The starting design was an 81-residue minibinder: an N-terminal helix, three strands, and two further helices. It was built against the large ribosomal subunit protein uL5 from Nitrosopumilus maritimus, which may be shown here as a single domain.

Target sequence: MSQTTESPMKKISLEKVVLNMGVGKSGDVIEIASRALEQISGKKPSARNAKETQRDWGVRKGEPIGVAVTIRGDDAKALLKRLLEAKGNTVNGRAFDNFGNYSFGIREHIDIPGVKYEPSIGILGLGISVTLTRPGYGIRTRSKHKASVGKSHIITSQEAKDYLVKEFGVTVA
Starting design: EEEEEEEDEEEIRREEQHFKEVEGHKFAVFIAPKTLTVNFMPLQPYAPQHAGNVDELYVELMEIVNRMIESGEVDLEFLQQ

A model of the two together, with the target as the first chain:
């Protein structure tokens, strides 16, 4: 039985792309990582701090553990195209969840098209989180008029894979 | 836009932080339970050679998150009514 034509209320789109870099224990790393993420995305990142002390992990409450930047809209789509090109336009089918998310890492940020090596920054690895959306998802994120998303409206892993193949021309491995 | 920034700040405030180790690599796992946005932040970014197989690493990280959701370790506001 073939799938029927999708209604406009089920059309999947790109919600956001989040880039992140951990900072370890060096204070200078925050500035360097921030400059790298800004070079990649064009937007100034913000620090992410530990909410609780985690002694086994060497992390204290309130200590910065990384920097992250969120890119939305047409800029996110253009950025994701560059990021996927750095991965050989290949996505791993096992790295999708059942809610429209896909995450991957880039070992060396200079592999991203448009990024120049800068000695003061060096070479850094980063993580990427891709979040897909569908009309109606926005009501879940507002502080007012909260409502749940119905199960038939939830983006499946297969729908997320199909979206990336269609919109970005990637290969699912 | 200011409205999007307020939503991002609220989402960040609500994020759960979990710490996981996969194949000797330590990560902070950020989960936004309202939107189910997941971010994996490596704790040692200056070692670009520290991951032998980055692709498999993120597969394992996502499988861990999926198990956390299935077990109820993460409360999914996204699905509640």
């Amino acid at each position: 039985m073939s799938q029927t034509t999708e209604s406009p209320m089920k059309k999947i789109s790109l919600e956001k792309v989040v880039l992140n870099m951990g900072v370890g224990k060096s204070g200078d790393v925050i500035e360097i990582a921030s400059r790298a993420l800004e070079q990649i995305s064009g937007k100034k990142p913000s620090a992410r701090n530990a909410k609780e002390t985690q002694r086994d992990w060497g992390v204290r409450k309130g200590e910065p553990i990384g920097v992250a930047v969120t890119i939305r809209g047409d800029d996110a789509k253009a950025l994701l195209k560059r990021l996927l090109e750095a991965k050989g336009n290949t996505v791993n089918g096992r790295a999708f969840d059942n809610f429209g998310n896909y995450s991957f890492g880039i070992r060396e940020h200079i592999d991203i098209p448009g990024v120049k090596y800068e000695p003061s920054i060096g070479i850094l690895g980063l993580g990427i989180s891709v979040t897909l959306t569908r009309p109606g998802y926005g009501i879940r994120t507002r502080s007012k008029h909260k409502a749940s998303v119905g199960k038939s409206h939830i983006i499946t892993s297969q729908e997320a894979k199909d979206y990336l193949v269609k919109e970005f021309g990637v290969t699912v491995a | 836009e200011e409205e999007e920034e307020e939503e991002d700040e609220e989402e960040i405030r609500r994020e759960e932080q979990h710490f996981k180790e996969v194949e000797g690599h330590k990560f902070a796992v950020f989960i936004a339970p309202k939107t189910l946005t997941v971010n994996f932040m490596p704790l040692q970014p200056y070692a670009p050679q520290h991951a032998g197989n980055v692709d498999e690493l993120y597969v394992e990280l996502m499988e861990i998150v999926n198990r956390m959701i299935e077990s109820g370790e993460v409360d999914l506001e996204f699905l509640q009514q």

The design lay across uL5 with three groups of contacts. Its first helix set acids against target bases: D8 to R72, E11 to K16 and, just past the helix, E15 to R48. Its strands placed F19, F30, M41 and L43 around target W57, R48 and I65. Its second helix covered target R94 to D97, with D55 bridged to K87 and both E56 and E63 to R94. Structures and binding outcomes alike were computed by models; nothing here was measured in a lab.

Trial 1 made the mutation E7N. E7, in the first helix, only just reached target R142.

Looking at E7N, the predicted binding verdict was neutral, and the working design stayed as it was. N7 had no lasting contact with the target. The mutation removed a negative charge near an arginine, but that contact was probably too slight to matter.

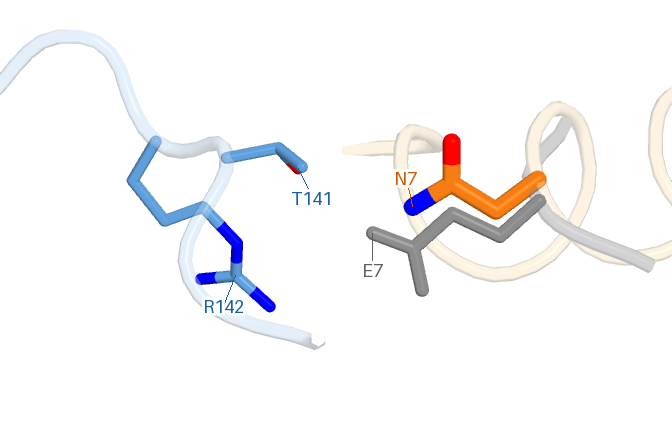
E7N in close-up, with the old side chain in gray, the new one in orange, and target residues T141 and R142 in blue. Only one of the repeated predictions is pictured each time, with dashes for its possible hydrogen bonds; the text counts only contacts that most of the models share.

Trial 2 made E7S at the same position, against the same weak contact with target R142.

The E7S variant was predicted to bring no gain and no loss, so it was not carried forward. S7 also lacked a lasting contact. With two different small polar residues giving the same result, this position looked insensitive.

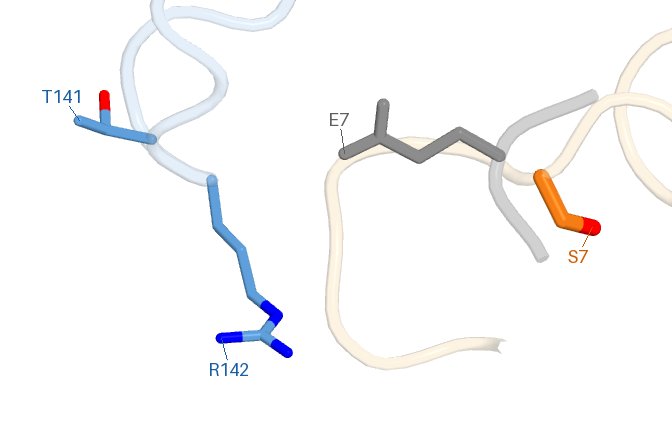
E7S in close-up, with target residues T141 and R142.

Trial 3 made V59A. V59, in the second helix, packed against target R94 and A95.

In this binder, V59A improved predicted binding and became part of the working design. A59 kept R94 but lost A95, while neighboring D55 gained a backbone hydrogen bond to target N92 and M62 reached F96. The smaller side chain may have let the helix settle better, though the contacts do not prove it.

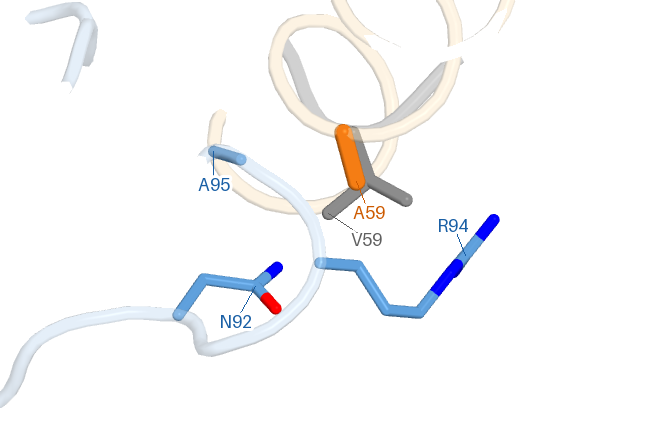
V59A in close-up, with target residues N92, R94 and A95.

Trial 4 combined L36S/A59L/E63V. L36, on the third strand, packed on target F99 and made a backbone hydrogen bond to N101; A59 packed on R94; E63 formed a salt bridge with R94.

Looking at L36S/A59L/E63V, the predicted binding verdict was unfavorable, and the working design was kept. S36 held both of its contacts, and L59 touched R94 and A95. V63 touched nothing steadily, and E56 lost its own salt bridge with R94. Losing negative charge around that arginine is a likely contributor, but the three mutations were not separated.

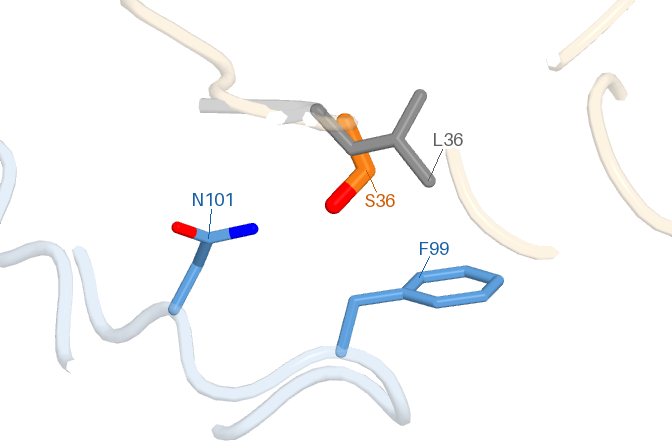
L36S in close-up, with target residues F99 and N101.

Trial 5 combined F19Q/F30E/A51E. F19 packed on target Q54, F30 on R48 and I65, and A51, in a loop, came close to R107.

The F19Q/F30E/A51E variant was predicted to bind the target far worse and was dropped. The model no longer placed the binder reliably, so there were no new contacts to read. Replacing two aromatic rings with polar or charged groups probably cost nonpolar packing, though no single mutation can be blamed.

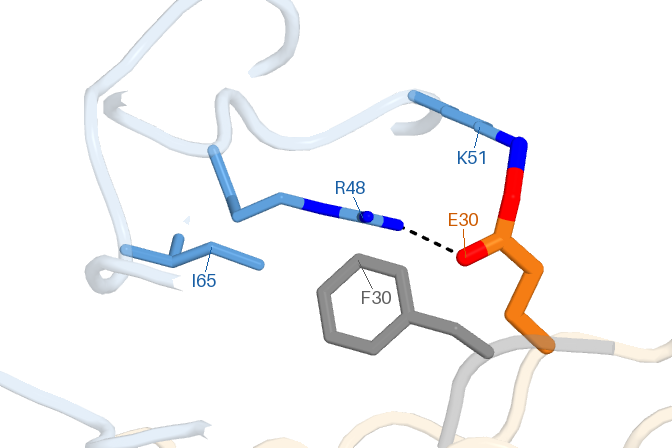
F30E in close-up, with target residues R48, K51 and I65.

Trial 6 combined Q17K/F19R/V38A. Q17, on the first strand, hydrogen-bonded to the backbone of target N49 and K51 and packed on A50 and K51; F19 packed on Q54; V38 made backbone hydrogen bonds to S103 and S129.

In this binder, Q17K/F19R/V38A greatly reduced predicted binding, and the working design stood. Again the model gave no dependable placement. K17 would have brought positive charge toward target K51, a plausible source of repulsion, but the shares of the three changes are unknown.

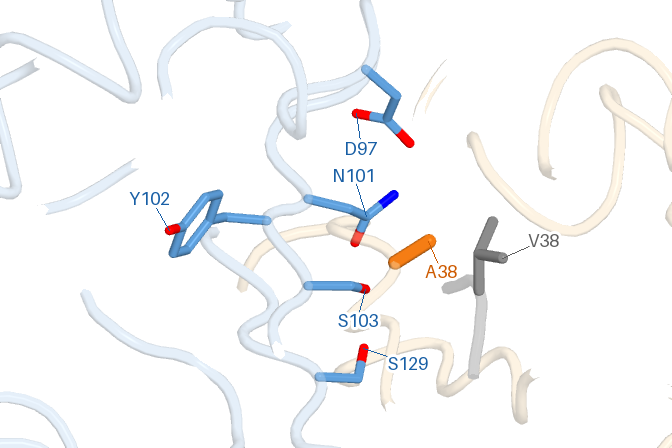
V38A laid onto the earlier design's pose, with target residues D97, N101, Y102, S103 and S129.

Trial 7 made M62R. M62, in the second helix, packed on target A95, F96 and D97.

Looking at M62R, the predicted binding verdict was neutral, so M62 remained in the working design. R62 kept all three packing contacts and added a salt bridge with D97, a hydrogen bond to S103, and another to the backbone of A95. Arginine's positive charge suited D97, yet the extra polar contacts brought no predicted gain on their own.

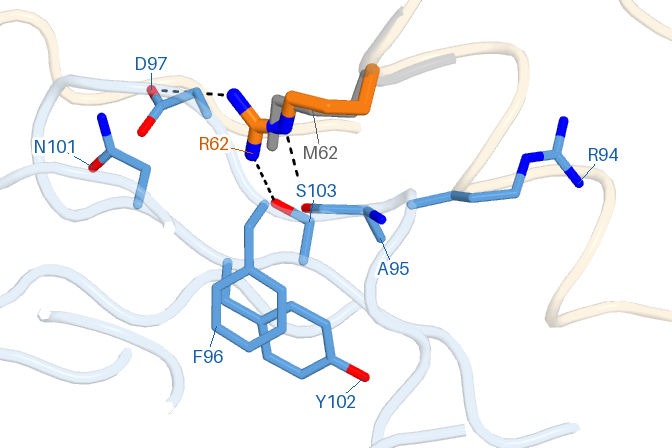
M62R in close-up, with target residues R94, A95, F96, D97, N101, Y102 and S103.

Trial 8 combined R13E/F30Y/L36W. R13 made a backbone hydrogen bond to target K51, F30 packed on R48 and I65, and L36 packed on F99 with a backbone hydrogen bond to N101.

The R13E/F30Y/L36W variant was predicted to bring no gain and no loss, and was not adopted. E13 lost its contact and Y30 kept only R48, while W36 held both F99 and N101. Keeping an aromatic ring at 30 and a large nonpolar group at 36 may have preserved enough packing.

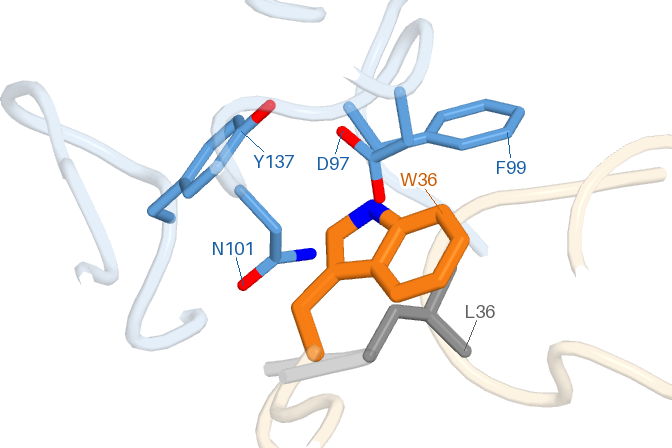
L36W in close-up, with target residues D97, F99, N101 and Y137.

Trial 9 made A28P. A28, on the second strand, lightly touched target I65.

In this binder, A28P greatly reduced predicted binding, so A28 stayed. The model found no trustworthy placement. Since the lost contact was small, the likelier cause is that proline fits poorly within a strand and disturbed the binder itself.

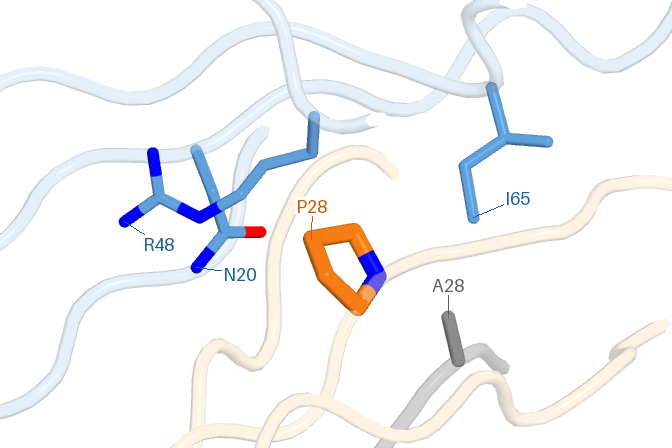
A28P laid onto the earlier design's pose, with target residues N20, R48 and I65.

Trial 10 made T37D. T37, on the third strand, packed on target K16 and hydrogen-bonded to T131.

Looking at T37D, the predicted binding verdict was neutral, and T37 was retained. D37 formed a salt bridge with target K16 but also sat near the like charge of target E15. Those effects may have offset each other.

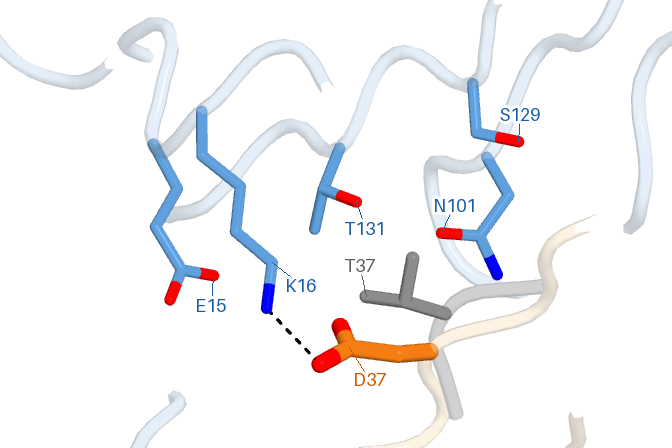
T37D in close-up, with target residues E15, K16, N101, S129 and T131.

Trial 11 combined E5D/T35I/L43F. E5 grazed target K43; T35 lay near K16, N101 and T131; and L43, in a loop, packed on W57 and I65.

The E5D/T35I/L43F variant was predicted to bring no gain and no loss, leaving the working design unchanged. D5 and I35 still made only light contacts. F43 kept W57, exchanged I65 for V59, and gained a backbone hydrogen bond with G24. One nonpolar side chain probably stood in for another at 43.

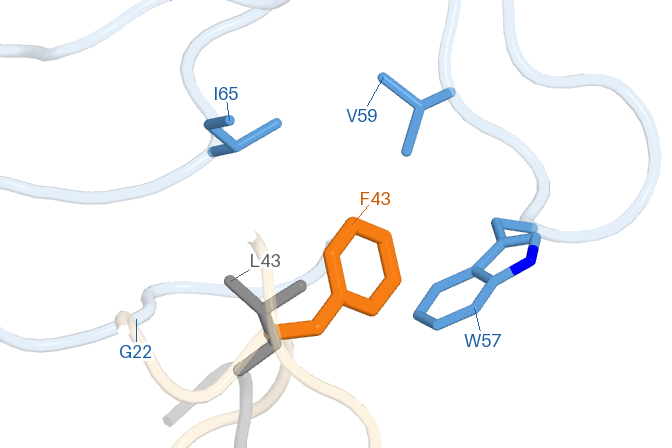
L43F in close-up, with target residues G22, W57, V59 and I65.

Trial 12 combined E15R/Q44W/E63K. E15 had a salt bridge with target R48 and a backbone hydrogen bond to K51, Q44 had no steady contact, and E63 had a salt bridge with R94.

In this binder, E15R/Q44W/E63K greatly reduced predicted binding, and none of it was kept. No reliable placement remained. Two mutations turned acids facing target arginines into bases, so repulsion is a likely part of the cause; the effect of W44 cannot be separated.

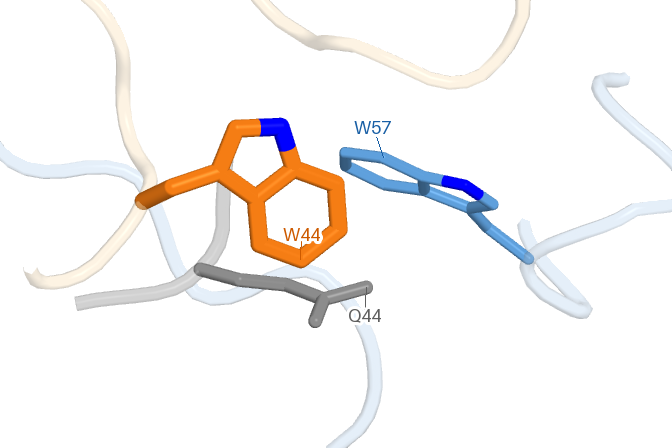
Q44W laid onto the earlier design's pose, with target residue W57.

Trial 13 made E5D alone, at the position in the first helix that grazed target K43.

Looking at E5D, the predicted binding verdict was neutral, and E5 stayed. D5 formed a salt bridge with K43, as opposite charges can, but this brought no predicted gain.

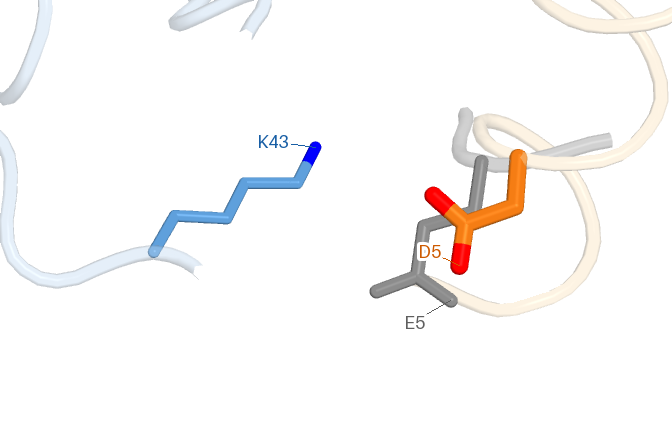
E5D in close-up, with target residue K43.

Trial 14 combined E4D/Y46F/M62R. E4, in the first helix, lay near target R72; Y46, in a loop, had no steady contact; and M62 packed on A95, F96 and D97.

The E4D/Y46F/M62R variant was predicted to bind the target better, and all three mutations joined the working design. D4 packed on R72 and formed a salt bridge with R140, F46 still touched nothing steadily, and R62 made the same contacts as in trial 7. Because M62R alone had been neutral, the gain probably needed E4D, Y46F or the combination; added acid-to-arginine contact at D4 is one candidate.

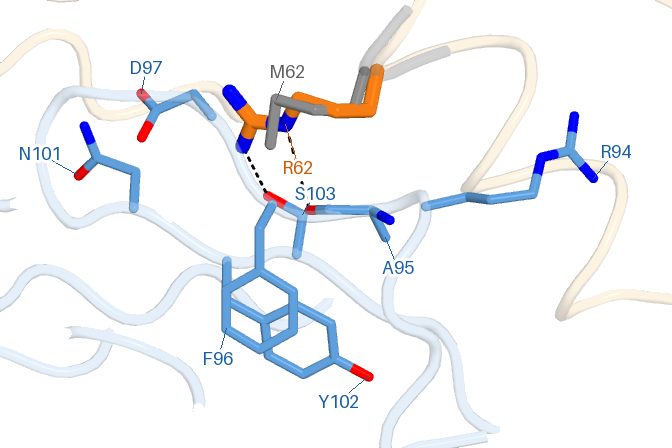
M62R in close-up, with target residues R94, A95, F96, D97, N101, Y102 and S103.

Trial 15 combined Q17V/A51V/F78Y. Q17 bonded to the backbone of target N49 and K51 and packed on A50 and K51; A51 lay close to R107; and F78, in the third helix, packed on F99, Y137 and V149.

In this binder, Q17V/A51V/F78Y improved predicted binding, and all three were carried forward. V17 packed only on K51, V51 made a backbone hydrogen bond to R107, and Y78 had no steady contact. With more contacts lost than gained at these positions, the contacts do not explain the improvement.

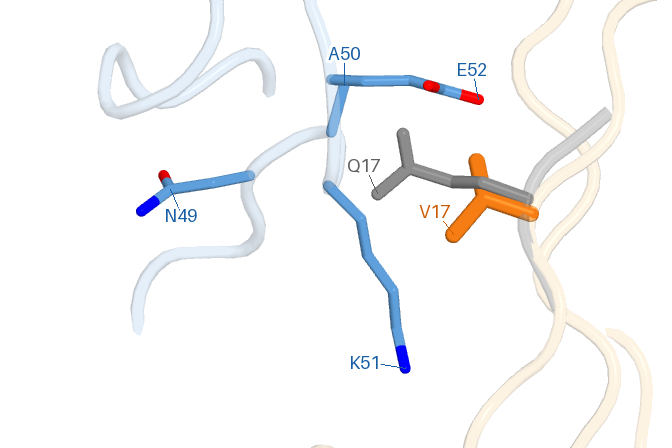
Q17V in close-up, with target residues N49, A50, K51 and E52.

The design from trial 15 was the overall best, predicted to bind far better than the start. It carried E4D, Q17V, A51V, Y46F, V59A, M62R and F78Y.

Final sequence: EEEDEEEDEEEIRREEVHFKEVEGHKFAVFIAPKTLTVNFMPLQPFAPQHVGNVDELYAELREIVNRMIESGEVDLEYLQQ

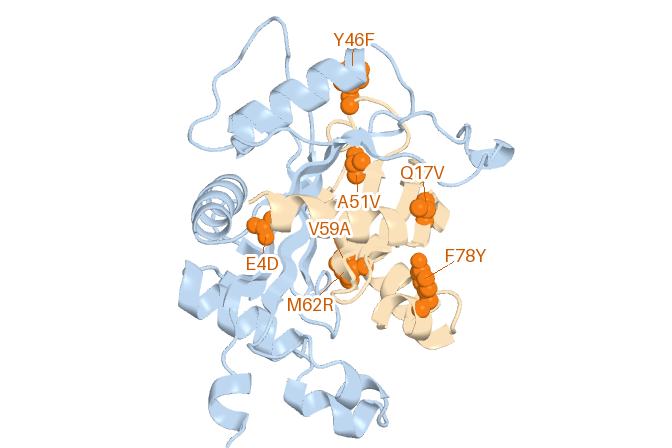
The whole final complex, with uL5 in pale blue, the binder in pale orange, and the side chains that differ from the start as orange spheres.

For this target, the predictions favor a binder that sets acids against its many bases. D8 faced R72, E11 faced K16, D55 faced K87, and E56 and E63 faced R94. Both trials that replaced E63 fared worse, as did the one that reversed E15, though always alongside other changes. An extra acid contact was not enough by itself, as E5D and T37D showed.

The strands called for nonpolar side chains around target W57, R48 and I65. Aromatic residues suited 19 and 30, where polar or charged replacements appeared only in failed combinations; tyrosine at 30 was tolerated. Leucine or phenylalanine served at 43. Position 36 accepted leucine or tryptophan, while serine there belonged to a losing set.

On the second helix, small alanine was favored at 59, the clearest single improvement. Either methionine or arginine worked at 62, beside D97. Position 17 accepted glutamine or valine, but lysine there appeared only in a failed trio.

The predictions advise against proline at 28, and, with less certainty, against positive charge near target K51, R48 or R94 and polar groups in the nonpolar patch. Position 7 mattered little.